Researcher: The target is the bifunctional PutA protein from Gammaproteobacteria, with this sequence: MLCLADDENDLLIQLAAVLAVGSSAVWPETDISKPLRARLPKDVQARIKLIPDWTKDEVIFDAVLHHGDSDQLRAICQQIAQRSGAIVGVNGLSHGETNVPLERLVIERALSVNTAAAGGNASLMTIG

The starting binder is this nanobody: EVQLVESGGGLVQAGGSLRLSCVASGITIEGNWLAWYRQPPGNERDWVATIVKDLEVSADSVKGRFTVSRDNAKNTLYLQMNSLEPEDTATYYCWDMKHQIWGQGTLVTVSS

Structure prediction before any mutation:
């Protein structure tokens, strides 16, 4: 899952949700995310991939978690819509929000894992 | 002085319950990332459960049996362990991400 947030607290909320659904995190490499990852336990660090530029098409993720305001979320949705390939769900949360939609993330993860096997059911993605 | 002190470990029969405590001093636990880890005999530390603000998550191996919580007034992290199994035998540690400190650990032994 691509994790987008402006501060450590929101990154950690997103990471807790990623761990809860048995997924891995993609963090944009920043002056906040890089030292934060280094401070986590080794097995948690192994679940986090630092990426310099997530907007490149070779960067692969099955869903997006975003903490921020509605203008930031709109910009992220526009960038995701411009990507080639499969449509990816964007899950928007307000700054500091802890009510992550875990059921939706489980559905999105299961859809991504089954894409090669199931084929016909890849249309279960949601935005918002 | 920043310290984490675990307690509540001991010997318990399979199917039993145990509640661990981790008392923090010199730091405030409210709003922090706090976790429980365990180290089975002869193995590396494994993640057990995490609490971040109001979000509580646990490893699949303990999901539904273990619950992490905190009491901000007592500056204490808890791990409620139910339906204990012999494979839960380990030294249990609390961990604070902000200060990157470990407690000394408390031993839990589950007998069949």
């Amino acid at each position: 899952m691509l994790c987008l947030a402006d501060d450590e607290n929101d990154l950690l909320i997103q990471l807790a949700a990623v761990l809860a659904v048995g997924s891995s995190a993609v963090w944009p490499e920043t002056d906040i995310s890089k030292p934060l990852r280094a401070r986590l336990p080794k097995d948690v660090q192994a679940r986090i991939k630092l990426i310099p530029d997530w907007t490149k098409d070779e960067v692969i993720f099955d869903a997006v978690l975003h903490h921020g305001d509605s203008d930031q979320l709109r910009a992220i949705c526009q960038q995701i819509a411009q990507r080639s390939g499969a449509i990816v769900g964007v899950n928007g949360l307000s700054h500091g929000e802890t009510n992550v939609p875990l059921e939706r993330l489980v559905i999105e993860r299961a859809l991504s894992v089954n894409t090669a096997a199931a084929g016909g059911n890849a249309s279960l993605m949601t935005i918002g | 002085e920043v310290q984490l002190v675990e307690s509540g470990g001991g010997l318990v029969q399979a199917g039993g319950s145990l509640r661990l405590s981790c008392v923090a001093s010199g730091i405030t636990i409210e709003g922090n990332w706090l976790a429980w880890y365990r180290q089975p005999p002869g193995n590396e530390r494994d993640w057990v459960a995490t609490i971040v603000k109001d979000l509580e998550v646990s490893a699949d191996s303990v999901k539904g049996r273990f619950t992490v919580s905190r009491d901000n007034a007592k500056n204490t992290l808890y791990l409620q362990m139910n339906s204990l199994e012999p494979e839960d035998t380990a030294t249990y540690y609390c961990w604070d991400m902000k200060h990157q400190i470990w407690g000394q650990g408390t031993l839990v032994t589950v007998s069949s």

Modeller: All structures and changes in binding discussed here are computed predictions rather than experimental observations.

Researcher: With residues numbered sequentially along each chain, the first candidate carries Lys98Glu in the binder's CDR3 loop. What happens?

Modeller: Predicted affinity increases, making this the incumbent, the best design so far and the base for further mutations. The lysine has no stable contact with the target, while the glutamate just reaches target Arg39. Replacing a positive charge with a negative one near that arginine probably helps, even with so little contact.

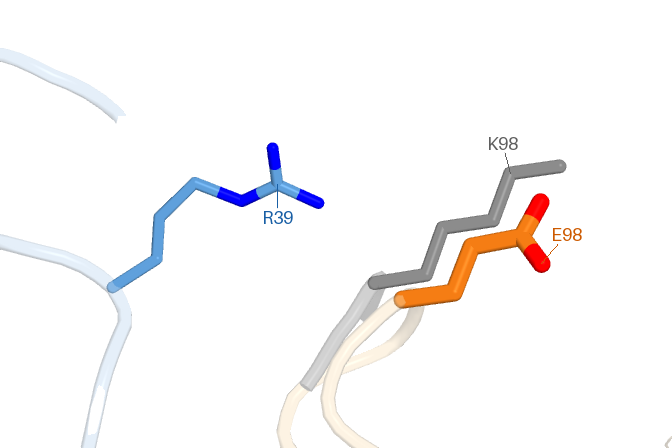
Lys98Glu beside target Arg39, with the old side chain in gray, the new one in orange and the target in blue. Dashes in these pictures mark polar contacts in a single prediction; the text follows the consensus of the predictions, so the two can differ.

Researcher: What about Val57Thr in CDR2?

Modeller: Predicted affinity decreases sharply, so the incumbent stays. Val57 rests against target Ala16 and Ala20, and with threonine the binder has no reliable placement. The two side chains are similar in shape, but threonine swaps a methyl for a hydroxyl, which likely suits this nonpolar helix surface poorly.

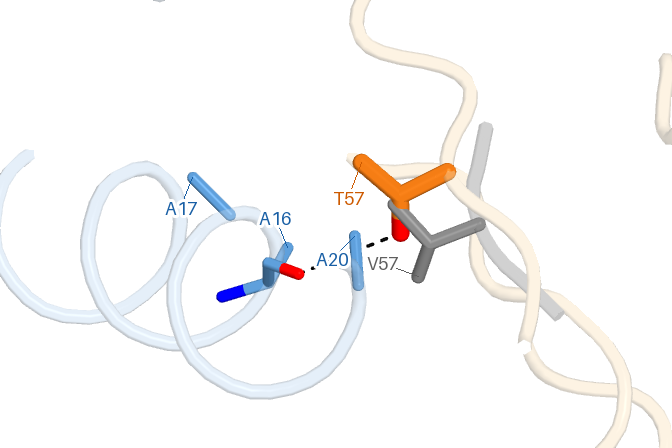
Val57Thr with target Ala16, Ala17 and Ala20.

Researcher: How does Trp33Leu in CDR1 fare?

Modeller: It decreases predicted affinity and is dropped. The tryptophan covers target Leu12, Leu15, Ala16 and Leu19, whereas the leucine candidate's pose is uncertain. Leucine is hydrophobic too, so the patch may need the reach or flat face of a ring.

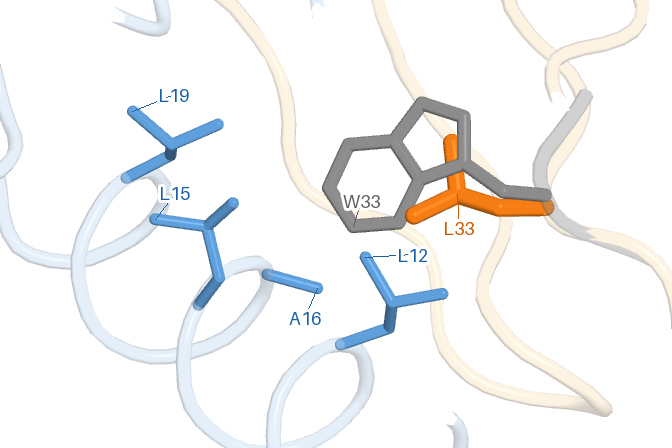
Trp33Leu overlaid on the earlier pose, with target Leu12, Leu15, Ala16 and Leu19.

Researcher: And Val57Thr together with Met97Ala in CDR3?

Modeller: Predicted affinity decreases, and neither is kept. In the incumbent, Val57 covers the target's alanines and Met97 lies against target Leu12, Leu36 and Leu40. This candidate cannot be placed with confidence, so contacts don't explain why the pair costs less than Val57Thr alone.

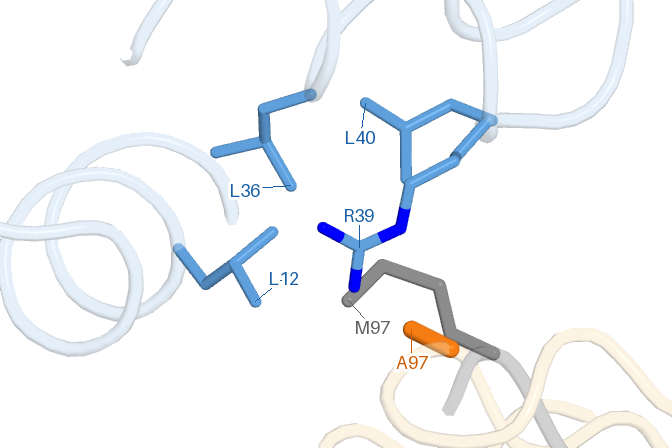
Met97Ala with target Leu12, Leu36, Arg39 and Leu40.

Researcher: What does Met97Leu do?

Modeller: It increases predicted affinity and joins Glu98 in the incumbent. Like methionine, the leucine touches target Leu12 and Leu40, but it trades Leu36 for Arg39. Binder Trp95 also gains contact with that arginine. A branched, less flexible side chain may fit this spot more snugly while keeping it hydrophobic.

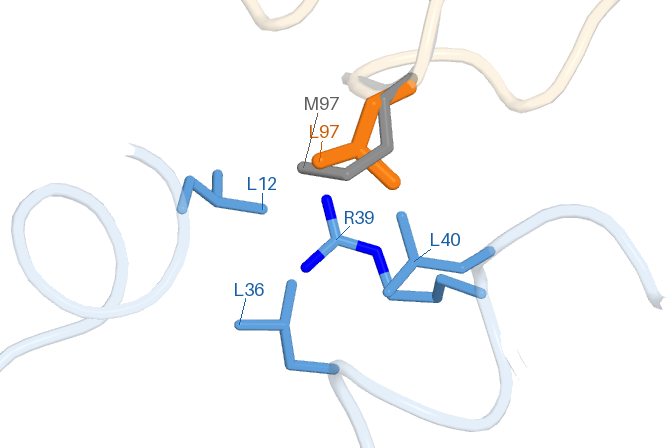
Met97Leu among target Leu12, Leu36, Arg39 and Leu40.

Researcher: What comes of Leu55Tyr in CDR2?

Modeller: A large decrease in predicted affinity, so leucine stays. Leu55 touches target Ile13 and Thr98, while the tyrosine lies against Ala16, Ala17, Thr98 and Val100. Binder Lys53 and Lys63 lose their hydrogen bonds to the backbone of target Gly96 and Ala20, respectively. The larger ring seems to make its contacts at the expense of others.

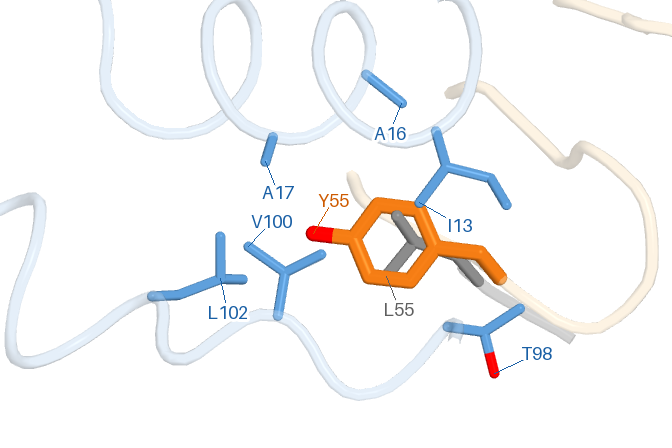
Leu55Tyr with target Ile13, Ala16, Ala17, Thr98 and Val100.

Researcher: Back in CDR3, what about Leu97Trp?

Modeller: Predicted affinity decreases steeply, and the incumbent stands. Leu97 sits among target Leu12, Arg39 and Leu40, but no dependable pose emerges with tryptophan. Its double ring is probably too bulky for that space.

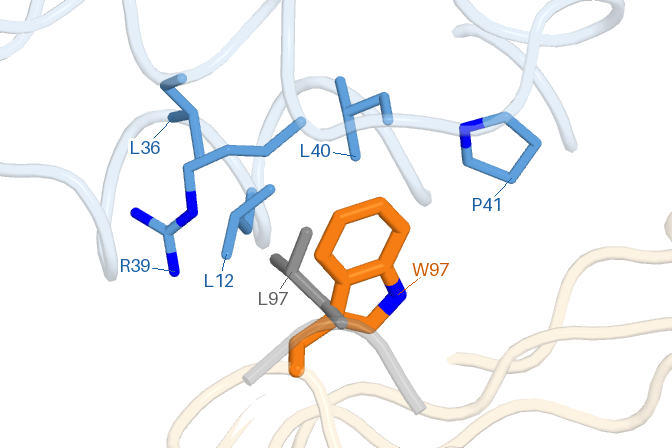
Leu97Trp with target Leu12, Leu36, Arg39, Leu40 and Pro41.

Researcher: What is the effect of Gly31Ile in CDR1?

Modeller: It greatly decreases predicted affinity and is discarded. Neither residue makes a lasting target contact, although binder Trp95 loses its contact with target Arg39. Glycine permits backbone shapes that isoleucine resists, so an indirect effect through the loop is plausible.

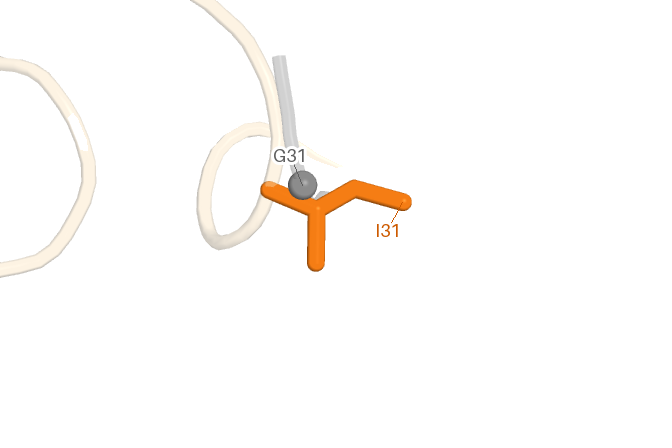
Gly31Ile, with no target residue close enough to draw.

Researcher: And Val52Leu in CDR2?

Modeller: Predicted affinity decreases strongly, so valine remains. Both side chains meet target Leu12 and Ile13, but with leucine, binder Lys53 loses its hydrogen bond to the backbone of target Gly96. The extra carbon may be enough to nudge the neighbouring lysine out of position.

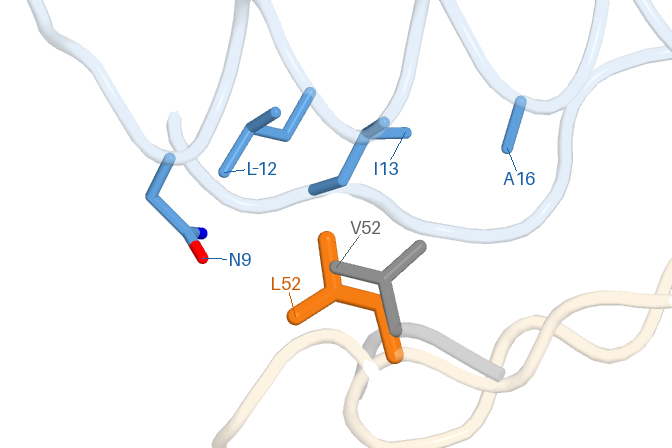
Val52Leu with target Asn9, Leu12, Ile13 and Ala16.

Researcher: Suppose Gly31Ile comes with Gln100Ser in CDR3.

Modeller: The pair decreases predicted affinity and is not carried forward. Ile31 grazes target Asn9, and Ser100 only brushes target Arg39, against which the longer glutamine packs. Binder Lys63 also loses its hydrogen bond to target Ala20. The decrease is smaller than with Gly31Ile alone, so the serine cannot be assumed harmful in itself.

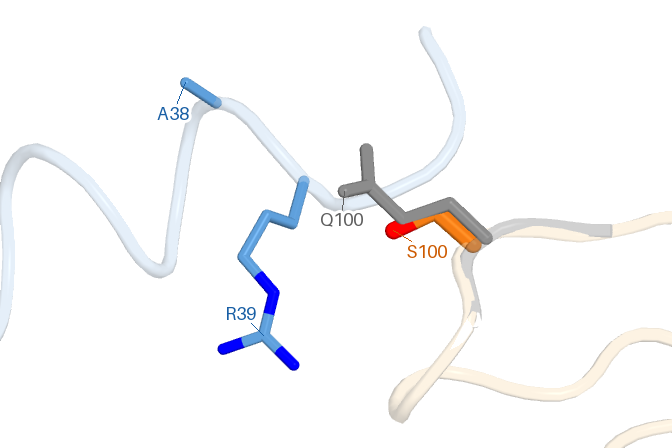
Gln100Ser beside target Ala38 and Arg39.

Researcher: How about Leu97Asp with Gln100Asn, both in CDR3?

Modeller: There is a large decrease in predicted affinity, and the incumbent holds. The binder adopts a different pose. Asp97 forms a salt bridge with target Arg109 in place of leucine's contacts with Leu12, Arg39 and Leu40, and Asn100 lacks glutamine's contact with Arg39. A charge is probably unwelcome among the target's leucines, though the mutations' effects cannot be separated.

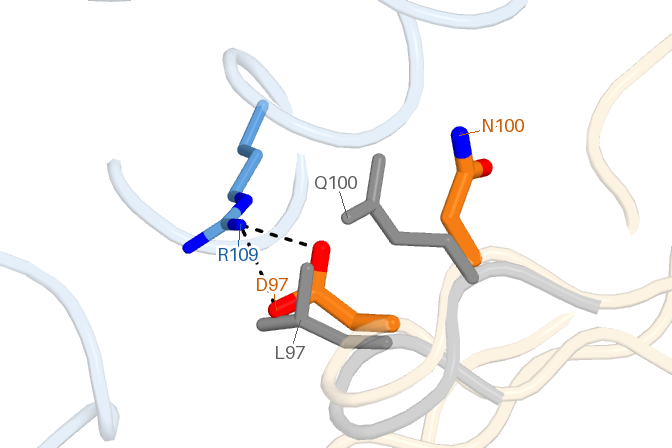
Leu97Asp and Gln100Asn with target Arg109, the old binder overlaid on the new pose.

Researcher: What happens with Trp95Leu in the same loop?

Modeller: Predicted affinity decreases markedly, so tryptophan is retained. Trp95 spans target Arg39, Leu40 and Pro41, whereas the leucine meets target Thr98 in a different binding pose. This suggests that the broad ring helps set the binder's orientation, as aromatic faces pack well against proline and arginine.

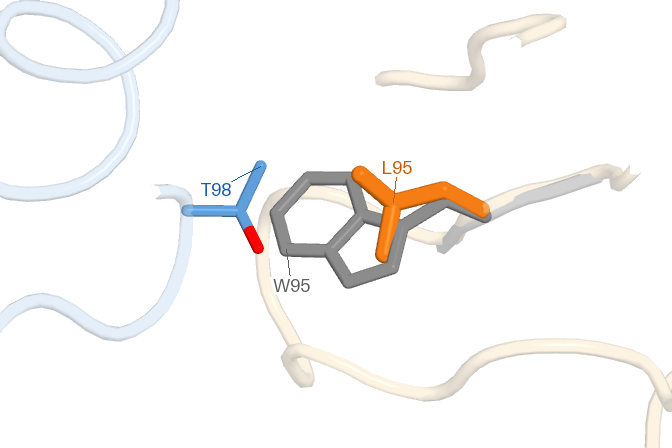
Trp95Leu with target Thr98, the old binder overlaid on the new pose.

Researcher: And Lys53Asn in CDR2 combined with Leu97Ala?

Modeller: Together they decrease predicted affinity severely, and both are dropped. In the incumbent, Lys53 bonds to the backbone of target Gly96 and leans on Thr98, while Leu97 meets target Leu12, Arg39 and Leu40. The candidate has no trustworthy pose. Shortening either side chain could be responsible.

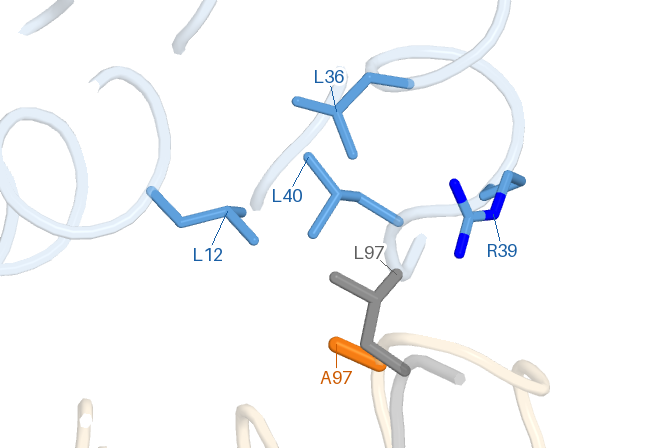
Leu97Ala overlaid on the earlier pose, with target Leu12, Leu36, Arg39 and Leu40.

Researcher: What does Trp33Tyr do in CDR1?

Modeller: Predicted affinity increases, and the incumbent now carries Tyr33, Leu97 and Glu98. Tyrosine keeps the contacts with target Leu12 and Leu15, gives up Ala16 and Leu19, and reaches Leu40. Binder Leu55 gains target Ala16, while binder Trp102 loses target Pro41. Given the result with leucine here, the site appears to favor an aromatic ring, with the smaller tyrosine fitting better than tryptophan.

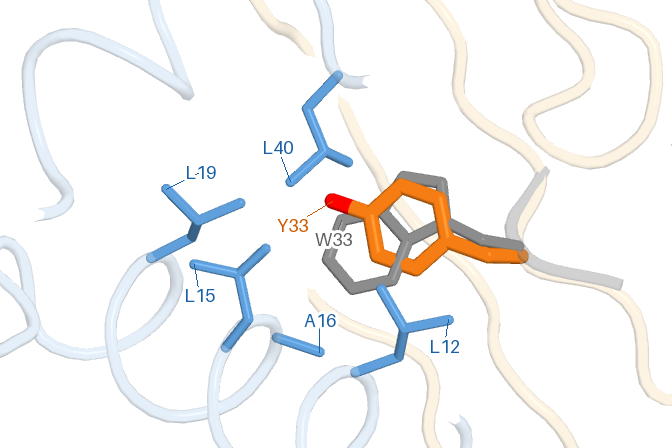
Trp33Tyr with target Leu12, Leu15, Ala16, Leu19 and Leu40.

Researcher: How does the charge reversal Glu56Arg in CDR2 turn out?

Modeller: Predicted affinity is essentially unchanged, and the incumbent keeps glutamate. Neither side chain engages the target consistently, which may be why charge matters little here.

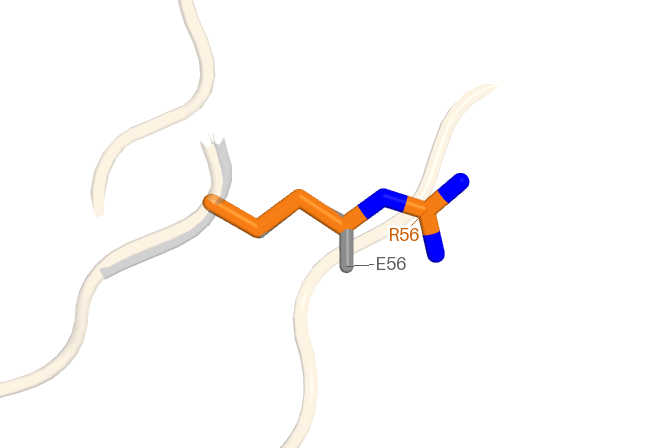
Glu56Arg, with no target residue near enough to show.

Researcher: What about Lys53Gly in that loop?

Modeller: Predicted affinity decreases sharply, so lysine stays. Glycine removes the side chain that reaches the backbone of target Gly96 and lies against Thr98, and the pose becomes uncertain. This candidate isolates the importance of Lys53, although added loop flexibility may contribute alongside the missing contacts.

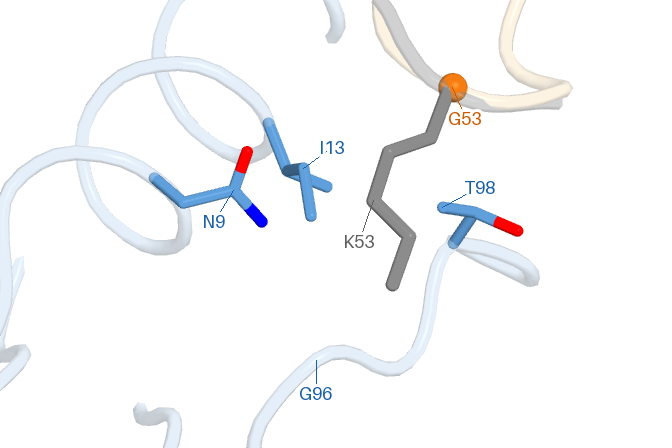
Lys53Gly overlaid on the earlier pose, with target Asn9, Ile13, Gly96 and Thr98.

Researcher: And Glu98Asp in CDR3?

Modeller: It leaves predicted affinity about the same, so Glu98 remains. Either acid only skims target Arg39, and binder Trp102 regains contact with target Pro41 without a clear benefit. Charge seems to matter more than length at this position.

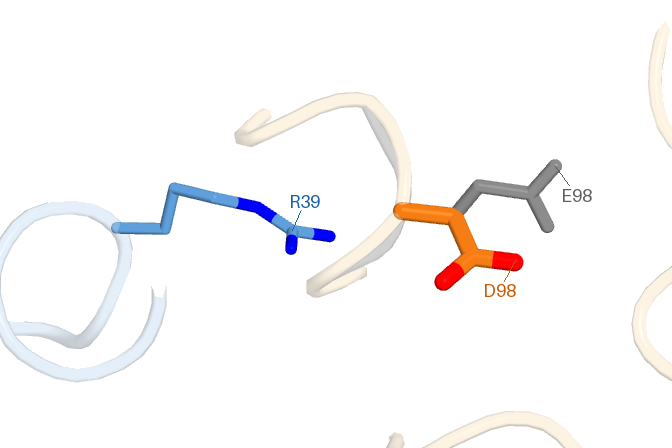
Glu98Asp beside target Arg39.

Researcher: What follows from Leu34Met in CDR1 with His99Tyr in CDR3?

Modeller: An increase in predicted affinity, and both enter the incumbent. Neither position has a persistent target contact before or after, so the contacts don't explain the gain. The mutations might alter the binder's own packing, but neither can be credited individually.

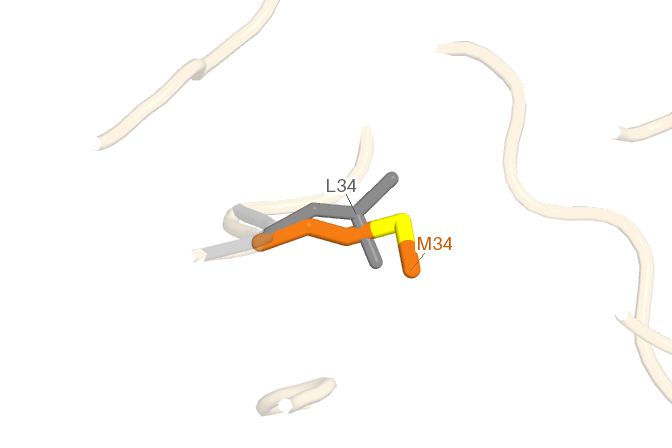
Leu34Met, with no target residue within drawing range.

Researcher: How does Thr50Val in CDR2 compare?

Modeller: Predicted affinity holds roughly level, and threonine is kept. Both residues make only glancing contact with target Ala16 and Leu19, probably too little for a more hydrophobic side chain to pay off.

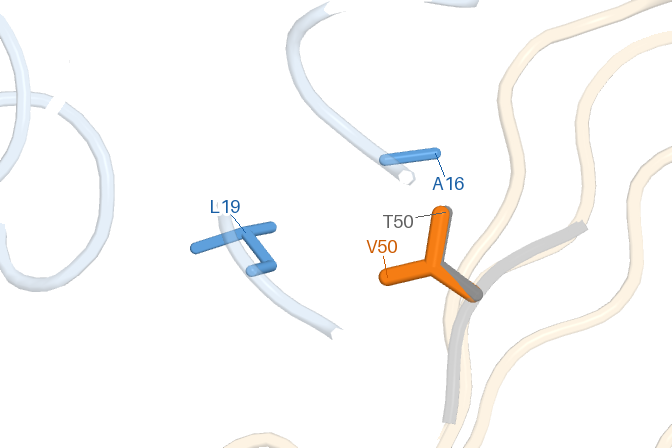
Thr50Val with target Ala16 and Leu19.

Researcher: Which design is best overall?

Modeller: The incumbent with Trp33Tyr, Leu34Met, Met97Leu, Lys98Glu and His99Tyr. It shows a large increase in predicted affinity over the start, and its interface is modelled with confidence. Its sequence is: EVQLVESGGGLVQAGGSLRLSCVASGITIEGNYMAWYRQPPGNERDWVATIVKDLEVSADSVKGRFTVSRDNAKNTLYLQMNSLEPEDTATYYCWDLEYQIWGQGTLVTVSS

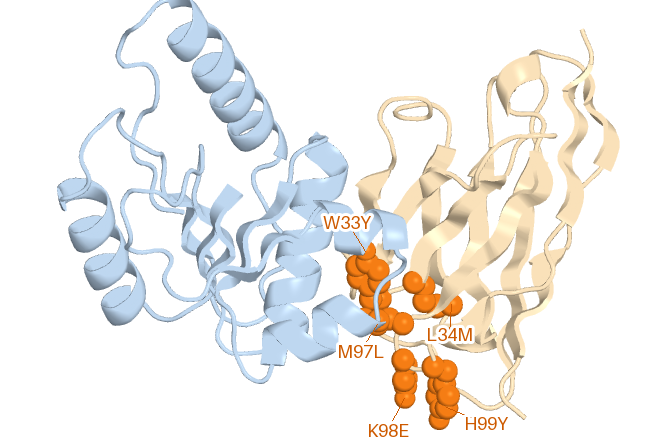
The final complex, with the target in pale blue, the binder in pale orange and the side chains that differ from the start as orange spheres.

Researcher: So what does this target want from a binder?

Modeller: The predictions favor closely sized hydrophobic side chains along the target helix from Leu12 to Ala20 and the nearby stretch from Arg39 to Pro41. On the binder, that means an aromatic ring at 33, preferably tyrosine, the broad tryptophan at 95, and a medium aliphatic residue at 97, preferably leucine. Binder Val52, Leu55 and Val57 line the helix, together with framework Trp47.

Polar contacts surround this core. Binder Lys53 is favored, apparently for its reach to the backbone of target Gly96, and either acid suits position 98 near target Arg39. The final model also has hydrogen bonds from binder Tyr37 to target Asp43, Asp54 to target Thr98, Lys63 to the backbone of target Ala20, and Gln100 to the backbone of target Arg39, though no candidate isolates their value. Binder Met34 and Tyr99 are favored as a pair, while the swaps at 50 and 56 make little difference.

The predictions argue against extra bulk at binder positions 31, 52 and 55, tryptophan at 97, leucine in place of the rings at 33 and 95, a hydroxyl at 57, and removal of the side chain at 53. They favor filling the hydrophobic surface without crowding the hydrogen bonds around it.